# Editing a nanobody against an HTH merR-type domain-containing protein

The target was an HTH merR-type domain-containing protein from Bacillota.

Target sequence: MTLLEMSREYGASAEIIHARVVELRAMERAQTDGEAARRLRRRVAELMPMWREMRELAALTARYYERSYHKNEKYTL

Starting nanobody, numbered sequentially along the chain: DVQLVESGGGLVQPGGSLRLSCAASGFTISSYSMGWFRQAPGKEREFIGAIQAGGGRTYYAVSEKGRFTISRDNSKNTLYLQMNSLRPEDTAVYYCAAARIPFGARSEDLYDYWGQGTLVTVSS

Modelled complex:
Amino acid sequence: MTLLEMSREYGASAEIIHARVVELRAMERAQTDGEAARRLRRRVAELMPMWREMRELAALTARYYERSYHKNEKYTL
Amino acid sequence: DVQLVESGGGLVQPGGSLRLSCAASGFTISSYSMGWFRQAPGKEREFIGAIQAGGGRTYYAVSEKGRFTISRDNSKNTLYLQMNSLRPEDTAVYYCAAARIPFGARSEDLYDYWGQGTLVTVSS
Repeated sequence: MTLLEMSREYGASAEIIHARVVELRAMERAQTDGEAARRLRRRVAELMPMWREMRELAALTARYYERSYHKNEKYTL
Repeated sequence: DVQLVESGGGLVQPGGSLRLSCAASGFTISSYSMGWFRQAPGKEREFIGAIQAGGGRTYYAVSEKGRFTISRDNSKNTLYLQMNSLRPEDTAVYYCAAARIPFGARSEDLYDYWGQGTLVTVSS
């Protein structure tokens, strides 16, 4: 897997996680039961670090791809 | 129509081994990351391990390292969990699941498809 392909896969994973966070936040706003709302907030809190990690990895691999592309034109895209 | 069906559960003695199967239909399991979870009575569902999409790379919850092995057979569209050195605390309902995130995930919220589960009882 090339650096560009890795960056795209990390970015796609971040989008999936973010979509799930949005869903859970919408479900929380619809809750009238305080305990159910707290459980949904906990689920969001578990996902947020994973989302940030995927975004960071996407940016990191994209940055290394740019460096490799400029230094070595034969690097696979 | 997507479906995951676990099988291979049952009663086993402590120290024994068991292989669980998860047959998939309606999608190709090699295109998804696949995970195993379990839920003991009165407890929250617990992550066991996952296998990445497209490859054979696996990772496991720290507590399960060395006893459990995840594999898949793409020709049978089937995921496996080999469990060795079973203990009474391994008694649970075991679930397989599929996620579109190719790297696997420990959070159950990231799995799109779930099986109904198969019961494993470890007792004398």

All structures and binding outcomes here were computed, and none was checked by experiment.

## S107L

The first mutant carried S107L in the binder's CDR3, where serine only grazed the target's L47 and M50. Predicted affinity fell relative to the starting design. The mutant could not be placed reliably on the target, so no new contacts explained the loss, though leucine may have been too bulky for the spot.

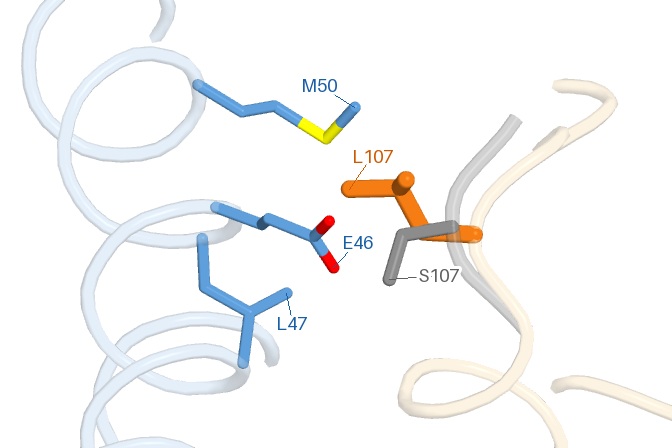
S107L beside target E46, L47 and M50, with the old side chain gray, the new one orange and target residues blue. In every panel, a dashed line is a polar contact in that particular model; the discussion ignores those that don't recur across predictions.

## P102Y and F103R

Two CDR3 edits came together, P102Y and F103R. The binder's P102 had lightly touched target E9 and S13, while F103 lay against target E9 and Y10. The pair was predicted to improve binding, and this mutant became the working design.

Y102 took over the contacts with target E9 and Y10, reached L77 and made a backbone hydrogen bond to S13. R103 pointed elsewhere, resting on target M50 and M54 and forming a salt bridge with E53. Binder A105 also gained target M50, while binder I101 lost target I17. The broader coverage probably helped, but neither edit could be credited alone.

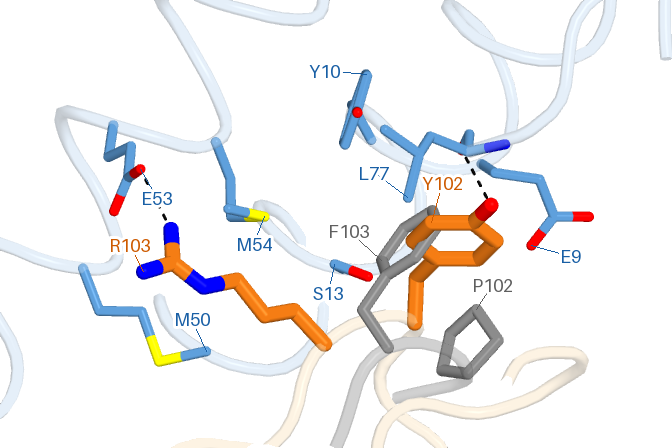
P102Y and F103R with target E9, Y10, S13, M50, E53, M54 and L77.

## L110Y

In CDR3, L110Y replaced a leucine nestled against target I17, R20 and L47. Computed binding went down sharply, and no dependable bound arrangement emerged. Those helical target residues offered a largely nonpolar seat, which probably could not accommodate a long ring with a polar tip.

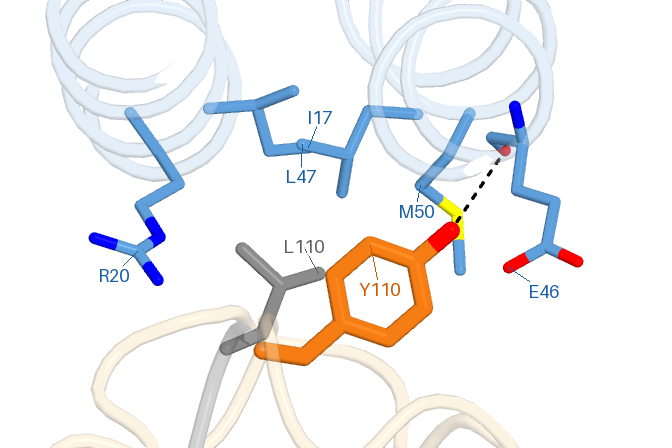
L110Y among target I17, R20, E46, L47 and M50.

## Y102F

Y102F removed the hydroxyl from the binder tyrosine that contacted target E9, Y10 and L77 and had a backbone hydrogen bond to S13. Predicted affinity was essentially unchanged, and the working design kept tyrosine. Phenylalanine preserved all those contacts and added target M1, suggesting that the hydroxyl contributed little in this design.

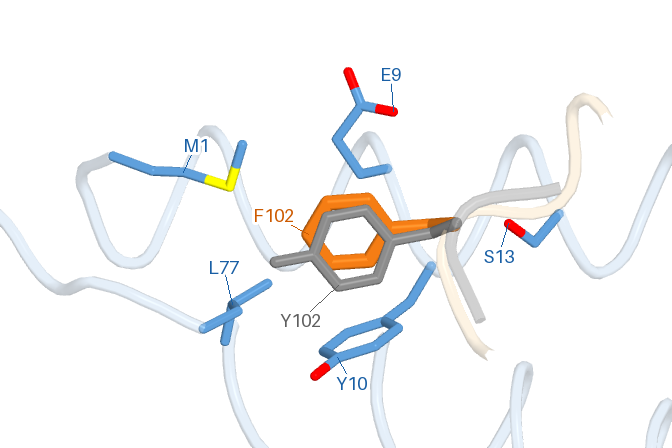
Y102F with target M1, E9, Y10, S13 and L77.

## S107W and D109E

This mutant combined S107W and D109E in CDR3. S107 had skimmed target E46 and L47. D109 had formed salt bridges with target R20 and R43, also lying against R20 and making a backbone hydrogen bond to it.

The edits were expected to reduce affinity greatly, and the complex became too uncertain to read. Glutamate kept the charge but, being one carbon longer, may have misplaced it, or tryptophan may have crowded the target helix.

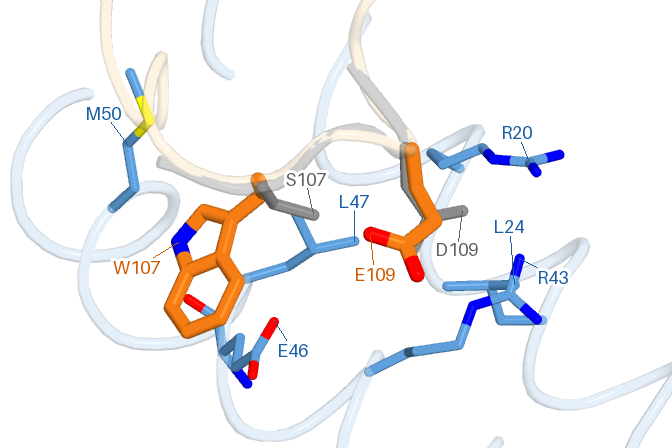
S107W and D109E laid onto the earlier design's pose, near target R20, L24, R43, E46, L47 and M50.

## L110D

L110D put an acid in place of the binder leucine that rested on target I17, R20 and L47. Predicted affinity fell steeply, with no trustworthy placement of the binder. Although target R20 offered a possible charge partner, burying a carboxylate beside I17 and L47 would probably cost both hydration and hydrophobic contact.

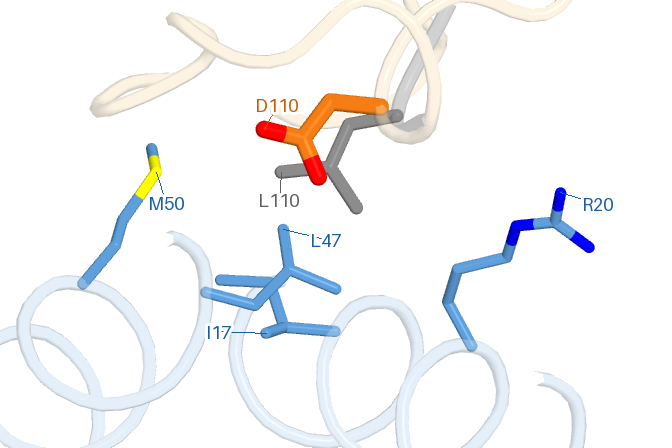
L110D overlaid on the earlier design's pose, with target I17, R20, L47 and M50.

## R103F

R103F restored the original CDR3 phenylalanine, removing an arginine that lay along target M50 and M54 and paired with E53. Computed binding went up, and the mutant became the working design.

F103 returned to target E9 and Y10, binder I101 regained target I17, and Y102 picked up target M1. In exchange, Y102 lost its hydrogen bond to target S13 and its contact with L77, and binder A105 left target M50. Aromatic packing near Y10 was apparently worth more than the salt bridge. Only P102Y now differed from the start, which identified it as the helpful half of the earlier pair.

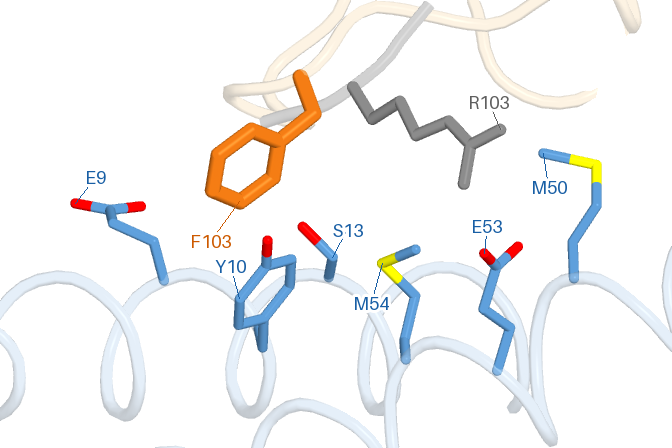
R103F with target E9, Y10, S13, M50, E53 and M54.

## S107G

S107G removed the side chain of a binder serine that just brushed target L47. The edit was predicted to impair binding severely, and the bound geometry was unresolved. So faint a contact could not explain the loss. Serine may instead have supported the shape of CDR3, which flexible glycine would loosen.

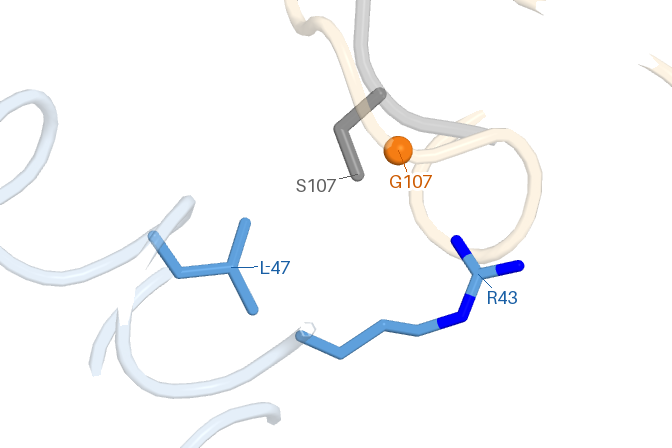
S107G near target R43 and L47.

## F103L and L110T

F103L and L110T made two CDR3 side chains smaller. F103 had leaned on target E9 and Y10, and L110 on target I17, R20, L47 and M50. Computed binding dropped far below that of the working design, without a credible complex to inspect. Leucine lacked the flat aromatic face, and threonine was shorter and more polar than the residue it replaced, so either could have weakened the packing.

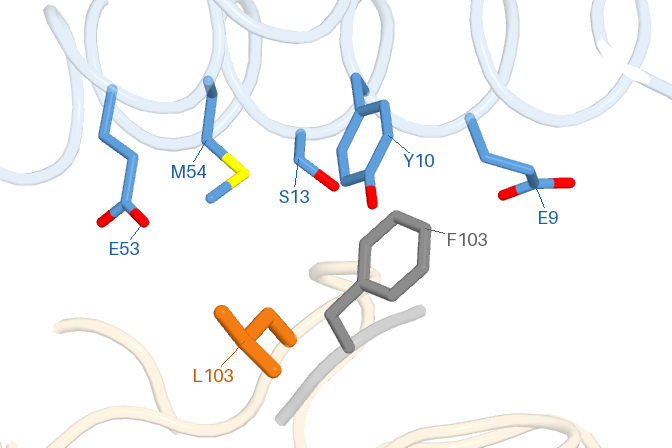
F103L with target E9, Y10, S13, E53 and M54.

## G54I

In CDR2, G54I added a branched side chain where glycine had no consistent target contact. Predicted affinity fell, even though I54 reached target M1 and E9. New contacts can carry a cost: glycine permits backbone angles that isoleucine resists, and this loop may have needed them.

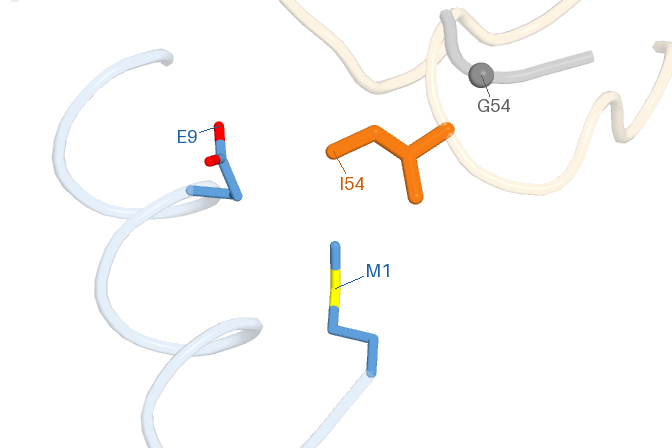
G54I beside target M1 and E9.

## Q52S and G54I

The next mutant paired Q52S with G54I, at two CDR2 positions that had made no lasting contact with the target. Together they were expected to reduce affinity. S52 had no steady partner, and I54 rested on target M1 only. The loss resembled that from G54I alone, consistent with a continuing penalty from isoleucine.

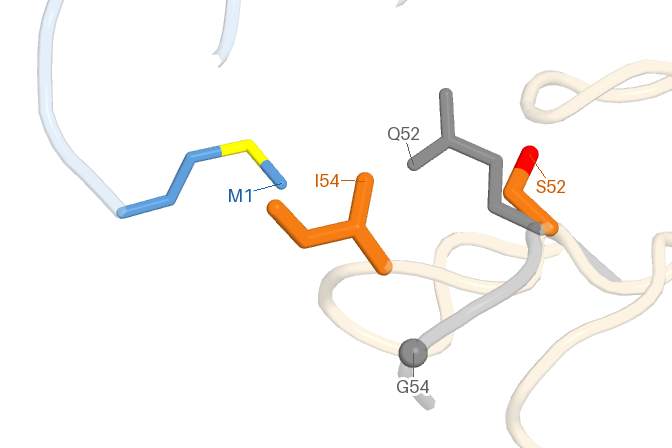
Q52S and G54I near target M1, with the old binder laid onto the new pose.

## S107A and D109L

S107A and D109L made two CDR3 positions nonpolar. S107 had been at the fringe of target L47, while D109 contacted target R20 and L47, made a backbone hydrogen bond to R20 and formed salt bridges with R20 and R43.

Computed binding went down markedly, and the binder's position was uncertain. Leaving two target arginines without their acidic partner was a plausible cause, although the missing serine hydroxyl could also have mattered.

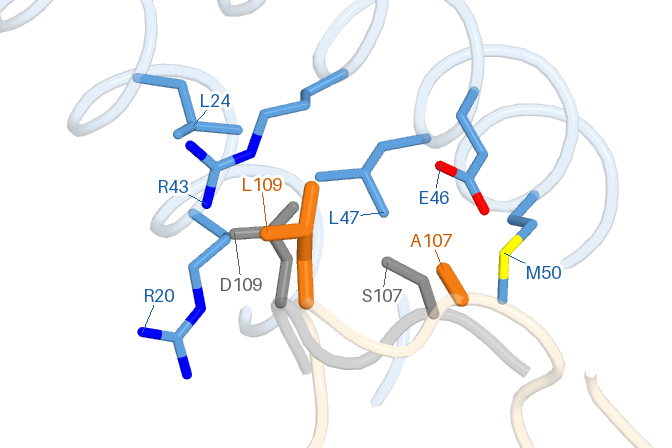
S107A and D109L with target R20, L24, R43, E46, L47 and M50.

## G54L and Y102F

G54L changed the CDR2 glycine that lacked a steady target partner, and Y102F changed the CDR3 tyrosine lying against target M1 and E9. The combination was predicted to impair binding.

L54 met target M1, while F102 kept the tyrosine's contacts and added a backbone hydrogen bond to target S13. Binder F103 traded target E9 for M54. Suspicion fell on G54L, since isoleucine there had also hurt and Y102F had been neutral, albeit in a design carrying R103.

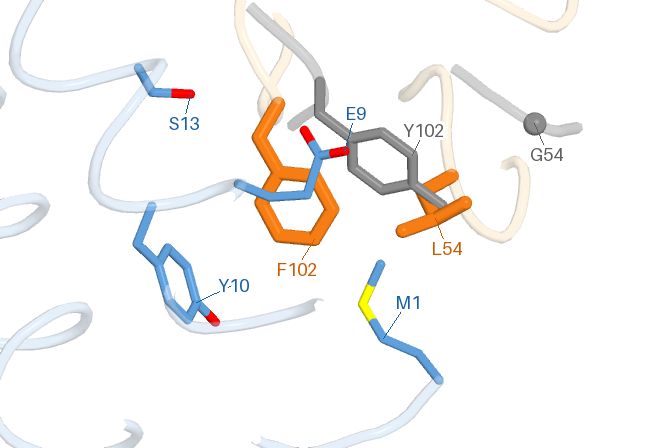
G54L and Y102F with target M1, E9, Y10 and S13.

## I101G and F103A

I101G and F103A trimmed two CDR3 residues along one target helix, where I101 had covered S13, I16 and I17, and F103 had covered E9 and Y10. Predicted affinity fell a long way, and no convincing complex formed. Removing so much hydrophobic surface probably undid the grip on that helix, though each edit's share was unknown.

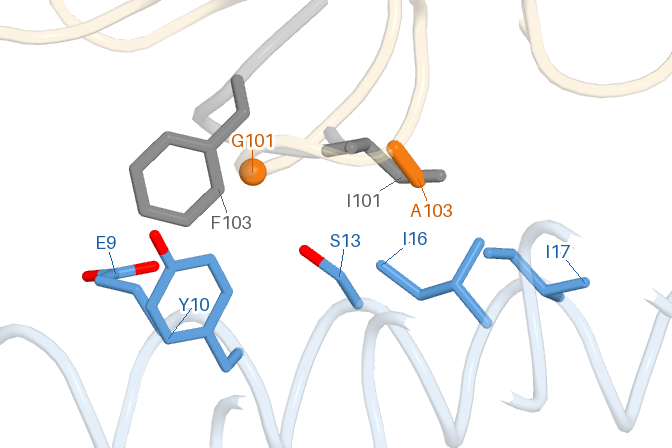
I101G and F103A placed on the earlier design's pose, with target E9, Y10, S13, I16 and I17.

## Q52S

Q52S now appeared alone, shortening a CDR2 glutamine that had no persistent target contact. It was expected to enhance affinity greatly and was carried into the working design.

S52 itself only grazed L77, the target's last residue. However, binder R57 and Y102 both settled against L77, and Y102 formed a hydrogen bond to its backbone. The smaller side chain probably made room for the target's tail. No such gain had appeared alongside G54I, so one edit had apparently masked the other.

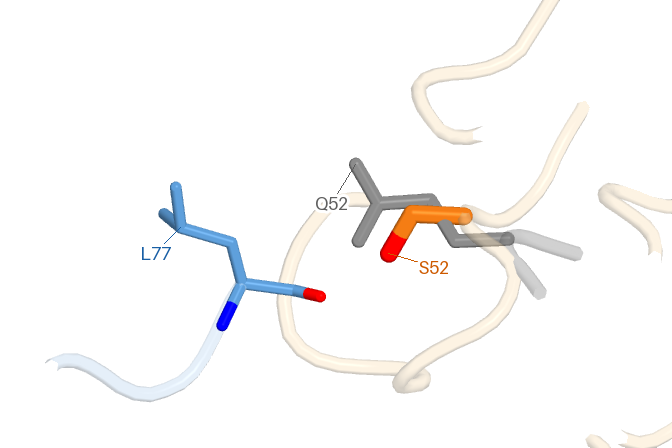
Q52S beside target L77.

## S107L and L110I

This mutant carried S107L and L110I in CDR3. S107 had been in glancing contact with target L47 and M50, and L110 had sat against target I17, R20, L47 and M50. Computed binding went down heavily.

L107 did press against target L47 and M50, but I110 kept only faint contact with I17 and L47. Isoleucine branches closer to the backbone and probably filled the site poorly. S107L had already hurt alone, so both edits may have contributed.

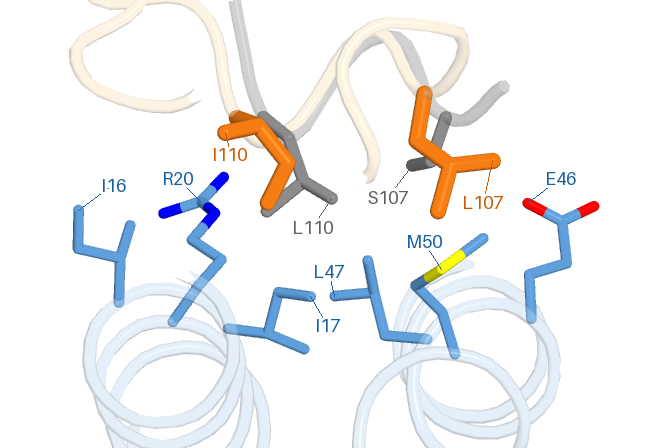
S107L and L110I with target I16, I17, R20, E46, L47 and M50.

## G56W

G56W placed tryptophan at a CDR2 glycine that lightly touched target T76 and L77. A large fall in predicted affinity followed. W56 still only skimmed those residues, and binder Y102 lost its hydrogen bond to the L77 backbone. The ring may have displaced the target's tail or distorted CDR2.

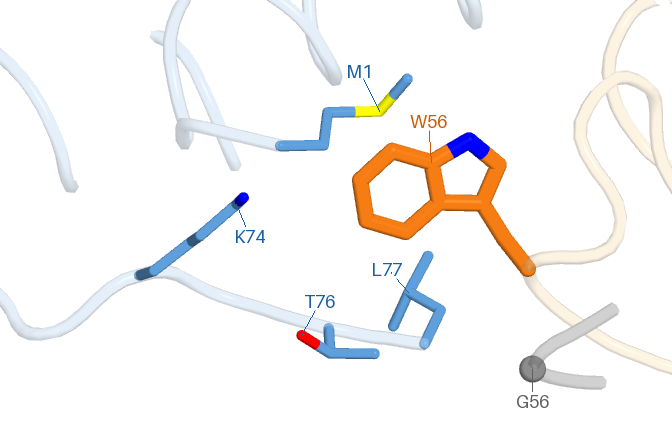
G56W near target M1, K74, T76 and L77.

## The final design

The best design carried Q52S and P102Y. It was predicted to bind far better than the start, and its interface was modelled with confidence.

Final sequence: DVQLVESGGGLVQPGGSLRLSCAASGFTISSYSMGWFRQAPGKEREFIGAISAGGGRTYYAVSEKGRFTISRDNSKNTLYLQMNSLRPEDTAVYYCAAARIYFGARSEDLYDYWGQGTLVTVSS

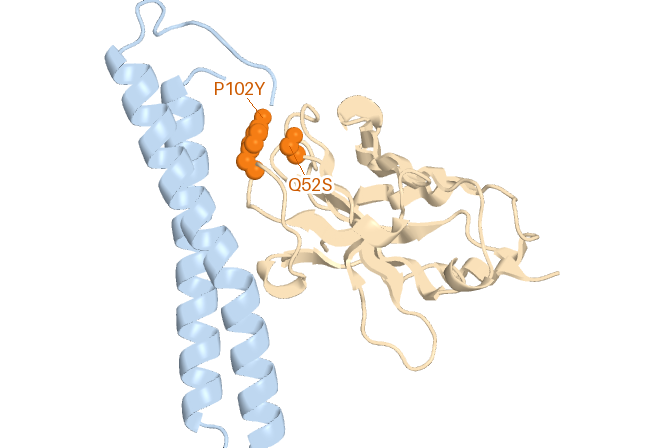
The final complex, with the target pale blue, the binder pale orange and the Q52S and P102Y side chains as orange spheres.

## What this target wanted from a binder

The predictions favored an interface carried mainly by CDR3. Hydrophobic I101 lay on target S13, I16 and I17, and aromatic residues at 102 and 103 together covered target M1, E9, Y10 and L77. Aspartate at 109 paired with target R20 and R43, while leucine at 110 fitted among target I17, R20, L47 and M50. In CDR2, a small serine at 52 appeared to let binder R57 and Y102 hold the target's terminal L77.

The predictions disfavored bulky replacements for binder G54 and G56, arginine in place of F103, and tyrosine or aspartate at 110. Every mutant that altered binder I101, S107, D109 or L110 lost predicted affinity, although I101 and D109 were changed only alongside other edits. S107 was best left as serine despite its slight contact with the target.